The target is the Xcc1710-like domain-containing protein from Gammaproteobacteria bacterium SG8_31.

Target sequence: MTLDQPSNVNLITAVSPGEIRVGERVIRTSVIIGTRDIIPDWPVASMQRIDETDIAPVLELEPEILLLGSGRQLVFPRQEIYGQVLGRNVGLEVMDTAAACRTFNILAAEGRRVAAALILD

Starting nanobody, numbered sequentially along the chain: QVQLQESGGGLVQAGGSLRLSCAASGNISIILYTGWYRQAPGKEREFVASILIFGSTNYADSVKGRFTISRDNAKNTVYLQMNSLKPEDTAVYYCAVRDAEGLGFGGEPDYWGQGTQVTVSS

Every structure and binding outcome here is a computer prediction, and none has been measured.

## Position 50, lysine

We begin in the binder's CDR2 with serine 50 to lysine, which scores far below the starting design. The small serine hydrogen-bonds to the target's Glu110. You might expect lysine to make a salt bridge there, but the mutant cannot be placed reliably on the target. The long side chain probably lacks room, and we keep serine.

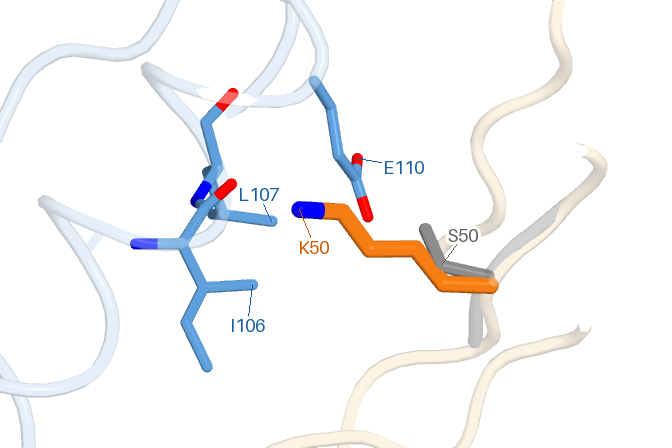
Serine 50 (gray) to lysine (orange), laid onto the earlier pose, with target Ile106, Leu107 and Glu110 in blue. Here and below, any dashes link polar atoms that lie close in one sampled model; the text follows the consensus of the predictions, so the two can differ.

## Position 32, phenylalanine

In CDR1, leucine 32 to phenylalanine is predicted to be harmless, with no real gain. Leucine rests against target Ala99. The ring reaches Met95 as well, and the binder's Phe54 picks up target Val94. These added contacts bring no clear benefit, so we stay with the starting design.

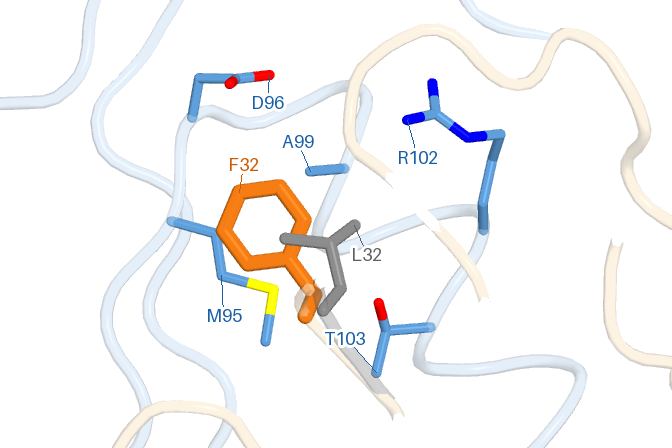
Leucine 32 to phenylalanine, with target Met95, Asp96 and Ala99.

## Position 58, glutamine

Changing asparagine 58 to glutamine in CDR2 gives a far poorer predicted binder. Asparagine hydrogen-bonds to target Glu110 and Arg112 and lies against that arginine. Glutamine offers the same amide one carbon farther out, yet no convincing complex emerges. That suggests reach matters here, and asparagine stays.

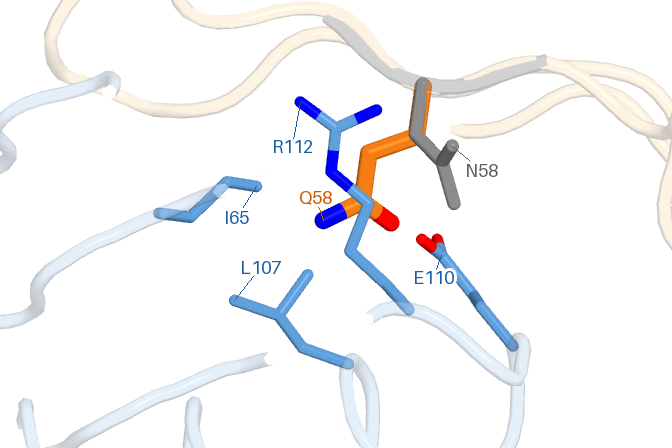
Asparagine 58 to glutamine, overlaid on the earlier pose near target Glu110 and Arg112.

## Position 108, tyrosine

Now to CDR3, where glutamate 108 to tyrosine is superior by the score. Glutamate only grazes target Ile106, whereas tyrosine packs against Leu3 near the target's N-terminus. Two contacts go: binder Leu32 with target Ala99, and the packing of binder Arg98 against target Arg102. Pairing a ring with a nonpolar side chain seems to outweigh those losses, and this becomes the best design so far.

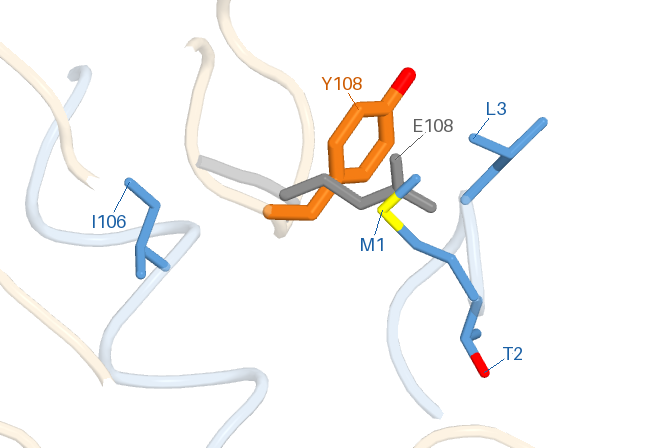
Glutamate 108 to tyrosine, with target Met1, Thr2, Leu3 and Ile106.

## Position 98, tyrosine

Also in CDR3, arginine 98 to tyrosine is predicted to be very harmful. Arginine hydrogen-bonds to the backbone of target Arg102 and leans on Ile106. Tyrosine packs against both, without the hydrogen bond. Binder Leu32 regains target Ala99, but binder Tyr33 loses target Leu107. Perhaps the rigid ring disturbs how its neighbors sit on this helix. We discard the mutant.

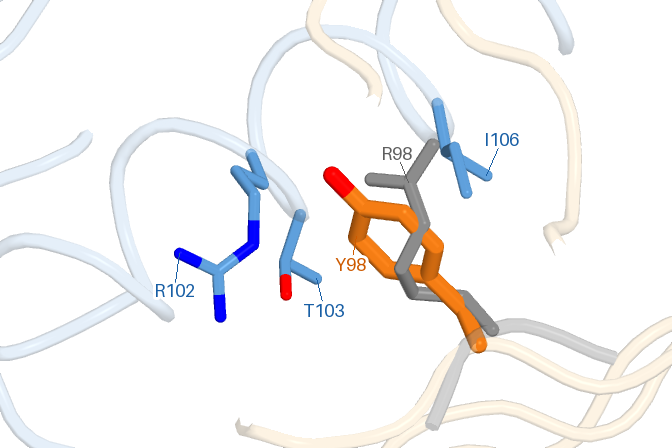
Arginine 98 to tyrosine, beside target Arg102, Thr103 and Ile106.

## Position 58, lysine

Asparagine 58 to lysine scores far below the best design so far. We remove the amide that bonds to target Glu110 and Arg112, and get no dependable pose in return. Lysine could in principle pair with the glutamate, but it is probably too long, and its charge may be unwelcome beside the arginine.

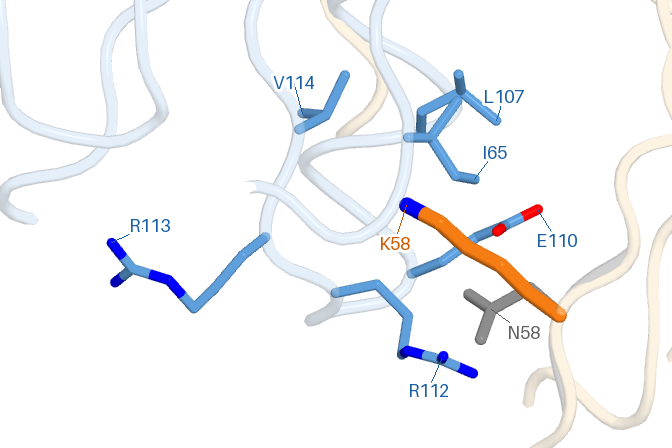
Asparagine 58 to lysine, overlaid on the earlier pose near target Glu110, Arg112 and Val114.

## Position 52, arginine

With leucine 52 to arginine in CDR2, the design is far inferior by the score. Leucine nestles against target Ile65, Glu93 and Leu107, while the mutant has no trustworthy placement. Despite the nearby glutamate, this spot appears to need a compact nonpolar group, so we keep leucine.

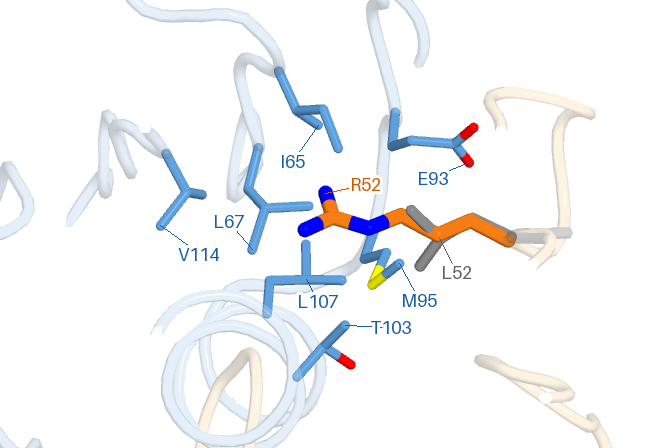
Leucine 52 to arginine, overlaid on the earlier pose among target Ile65, Glu93 and Leu107.

## Position 52, isoleucine

Leucine 52 to isoleucine makes a poorer predicted binder. Isoleucine touches the same target residues, Ile65, Glu93 and Leu107. Binder Leu32 and Arg98 even recover their packing with target Ala99 and Arg102, respectively. The contacts don't explain the drop, though the position of the side chain's branch may matter. Leucine stays.

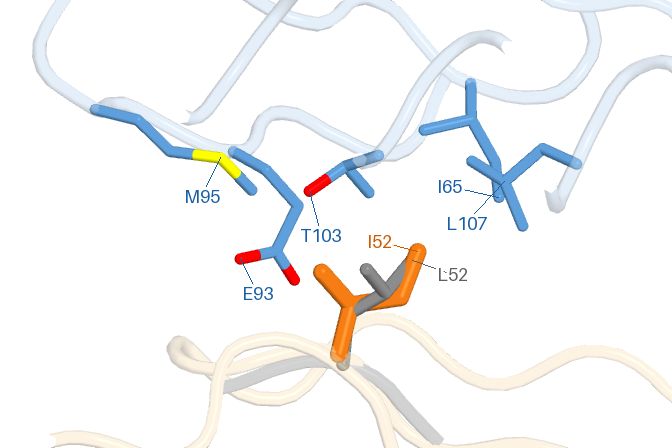
Leucine 52 to isoleucine, among target Ile65, Glu93 and Leu107.

## Position 32, phenylalanine again

With Tyr108 now in the binder, leucine 32 to phenylalanine scores above the best design so far. In this background leucine touches target Met95, while the ring spans both Met95 and Ala99. Binder Arg98 also packs against target Arg102 again.

This mutation made no clear difference earlier. It may help now because it restores the contacts lost when Tyr108 came in, so a mutation's value can depend on its company. We carry Phe32 forward.

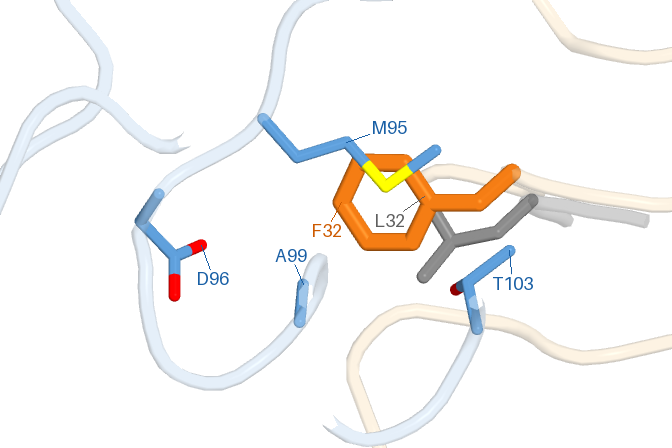
Leucine 32 to phenylalanine, with target Met95, Ala99 and Thr103.

## Position 33, histidine

Next door in CDR1, tyrosine 33 to histidine is predicted to be strongly harmful. Tyrosine lies across target Ile106, Leu107 and Glu110 and hydrogen-bonds to that glutamate. Histidine keeps only the hydrogen bond, and the binder shifts. Its Ser56 gains a bond to target Arg112, but its Phe32 leaves Ala99 and its Phe54 leaves Phe76 and Glu93. The larger ring seems to help seat the whole interface, and we keep it.

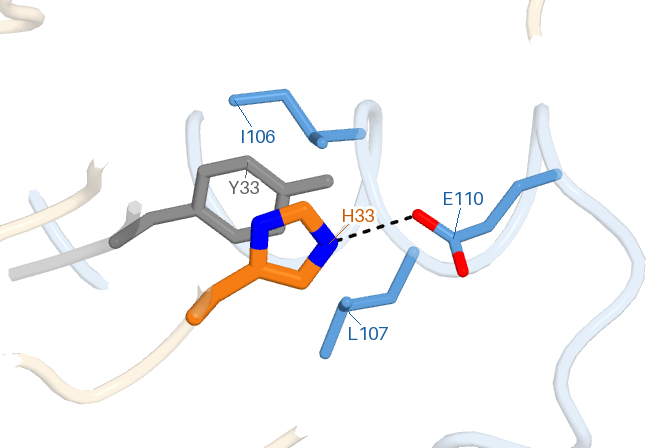
Tyrosine 33 to histidine, with target Ile106, Leu107 and Glu110.

## Position 56, arginine

Serine 56 to arginine, in CDR2, is far inferior by the score. Serine sits against Glu93 on a target strand, making both backbone and side-chain hydrogen bonds. The mutant docks differently, with arginine against target Pro40 and salt-bridged to Asp41. That new bridge apparently cannot replace the original arrangement, so serine stays.

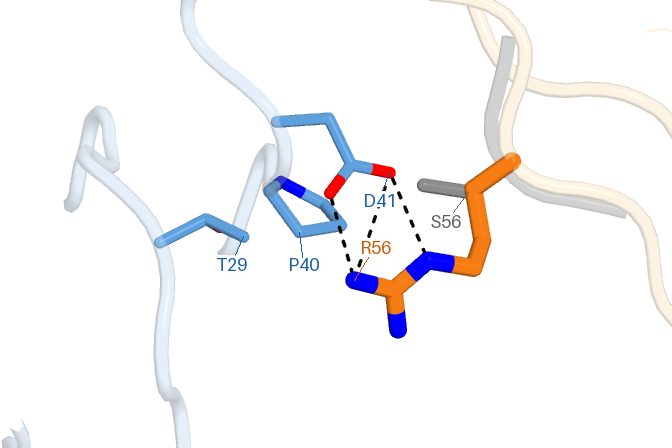
Serine 56 to arginine, with the old binder overlaid on the new pose near target Thr29, Pro40 and Asp41.

## Position 98, glutamine

Arginine 98 to glutamine yields a better predicted binder. Glutamine keeps the packing against target Ile106 and gives up both the hydrogen bond and the packing with Arg102. Binder Pro109 now joins it on Ile106.

So that hydrogen bond is dispensable. A plausible reading is that glutamine removes a positive charge near the target's Arg102 without bringing in the bulk of tyrosine. We add Gln98 to Phe32 and Tyr108.

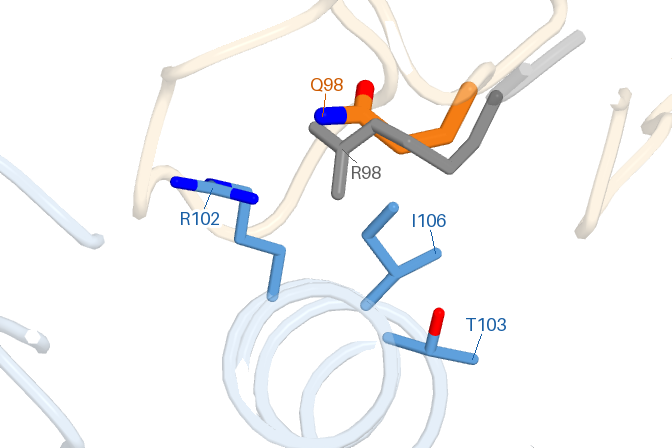
Arginine 98 to glutamine, beside target Arg102, Thr103 and Ile106.

## Position 52, asparagine

The mutation of leucine 52 to asparagine scores far below the best design so far. Leucine at this stage contacts target Glu93 and Leu107, and with asparagine the binder finds no reliable position. The two are similar in size, which points to the loss of nonpolar surface as the problem.

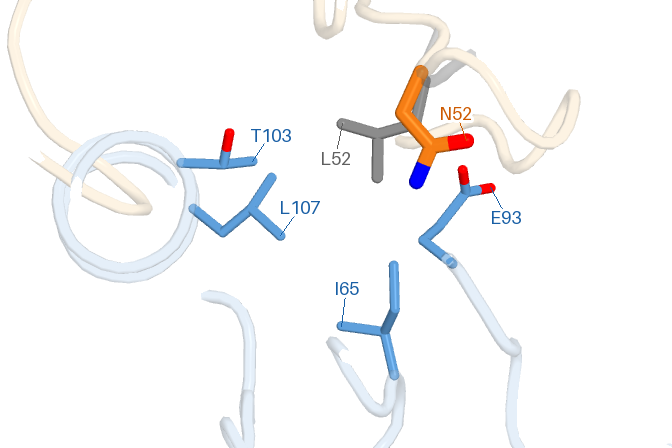
Leucine 52 to asparagine, overlaid on the earlier pose near target Ile65, Glu93 and Leu107.

## Position 52, aspartate

Leucine 52 to aspartate is predicted to be very harmful too, and again the complex is too uncertain to read. Aspartate would take a hydrophobic partner away from target Leu107 and put a negative charge beside Glu93. Both probably count against it, and leucine remains.

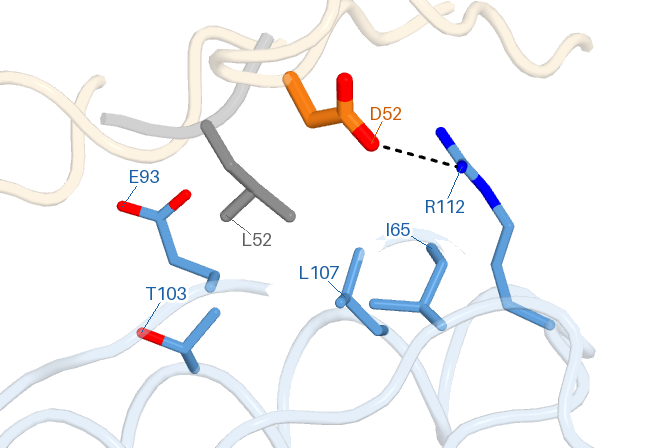
Leucine 52 to aspartate, with target Glu93, Leu107 and Arg112.

## Position 56, arginine again

On the design carrying Gln98, serine 56 to arginine is still a far poorer predicted binder. Serine touches target Ile65 and hydrogen-bonds to Glu93. Arginine keeps Ile65 and reaches Gly91, but loses Glu93. Binder Gly55 and Thr57 lose their backbone bonds to target Glu93 and Arg112, and binder Phe54 comes off target Phe76. A long side chain seems to keep CDR2 from lying close to the strand, so we retain serine.

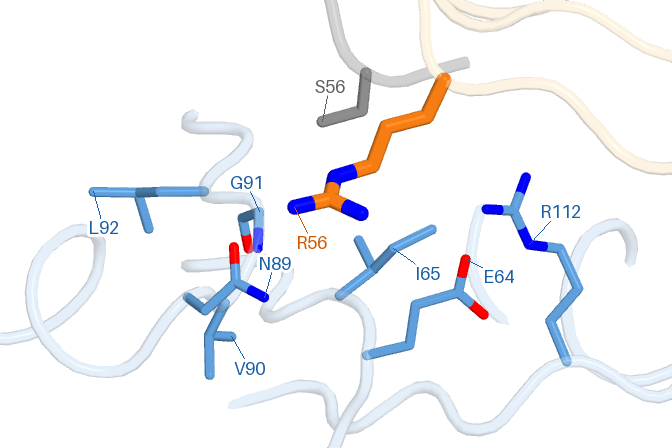
Serine 56 to arginine, with target Ile65, Gly91 and Arg112.

## Position 33, valine

By the score, tyrosine 33 to valine is far inferior. Where tyrosine covers target Ile106, Leu107 and Glu110, valine makes no consistent contact, and the binder adopts another pose. Being hydrophobic is apparently not enough without the ring's reach and its hydroxyl. Tyrosine stays.

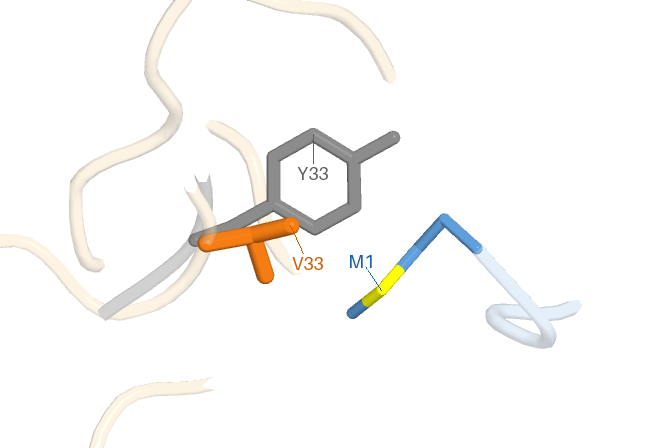
Tyrosine 33 to valine, with the old binder overlaid on the new pose and target Met1 shown.

## Position 107, phenylalanine

In CDR3, glycine 107 to phenylalanine is predicted to be helpful. Glycine merely brushes target Leu3, Asn105, Ile106 and Ala109, while the ring settles against Leu11, Asn105 and Ala109. Binder Phe105 loses target Cys101, and the framework's Glu44 comes near the like-charged target Asp4. Covering a largely unused patch seems worth those costs, and we keep Phe107.

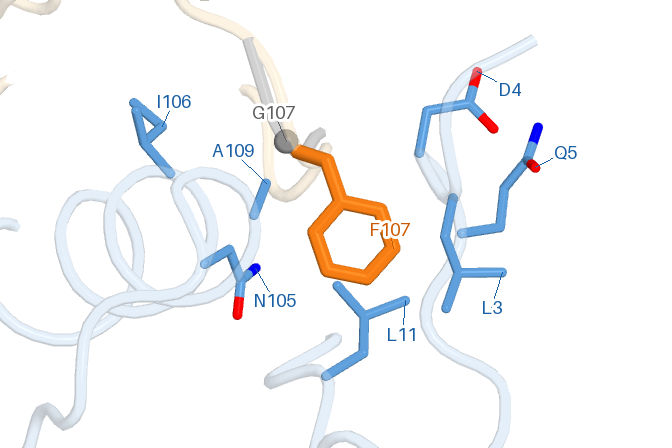
Glycine 107 to phenylalanine, with target Leu11, Asn105 and Ala109.

## Position 58, histidine

Asparagine 58 to histidine scores about level with the best design so far. Asparagine here hydrogen-bonds to target Glu110 and rests on Arg112. Histidine packs against both without the bond. Its compact ring may fit where the longer, flexible glutamine and lysine do not. With no clear gain, asparagine stays.

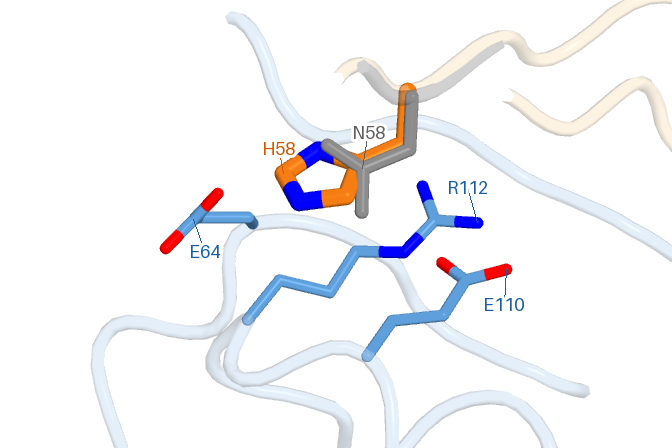
Asparagine 58 to histidine, with target Glu64, Glu110 and Arg112.

## What the predictions favor

The best design overall combines leucine 32 to phenylalanine, arginine 98 to glutamine, glycine 107 to phenylalanine and glutamate 108 to tyrosine. It is a far better predicted binder than the start, with a confidently modelled interface.

Its sequence: QVQLQESGGGLVQAGGSLRLSCAASGNISIIFYTGWYRQAPGKEREFVASILIFGSTNYADSVKGRFTISRDNAKNTVYLQMNSLKPEDTAVYYCAVQDAEGLGFGFYPDYWGQGTQVTVSS

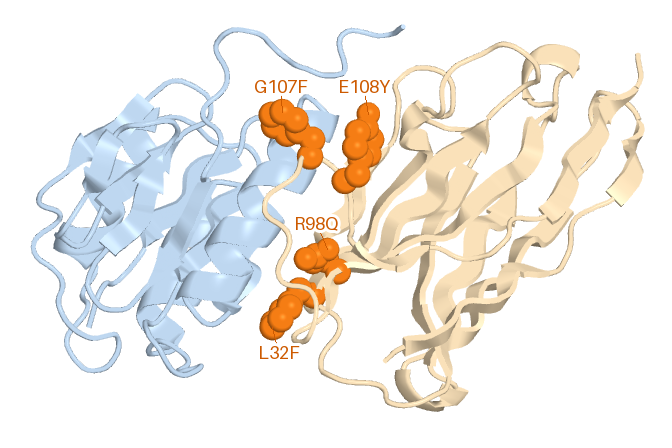
The whole final complex, with the target pale blue, the binder pale orange and the mutated side chains as orange spheres.

So what does this target want? Along its helix, the predictions favor aromatic rings from the binder. Tyr33 covers target Ile106 and Leu107 and bonds to Glu110, Phe32 spans Met95 and Ala99, and Phe107 reaches Leu11, Asn105 and Ala109. Binder Phe105, never mutated, lies on target Ile12 through Val15 and Arg102. Tyrosine is favored at binder position 108 too, although its contact with target Leu3 is not evident in the final complex. At 98, neutral glutamine is preferred to arginine or tyrosine.

In CDR2, the predictions favor a close fit: small Ser50 bonding to target Glu110, small Ser56 bonding to Glu93, nonpolar Leu52 against Leu107, and asparagine or histidine at 58. The backbone at binder positions 54 to 56 also holds target Glu93. They argue against shrinking Tyr33, against replacing Leu52 with a polar residue or even isoleucine, and against putting lysine or arginine at these CDR2 sites, however inviting the target's glutamates look.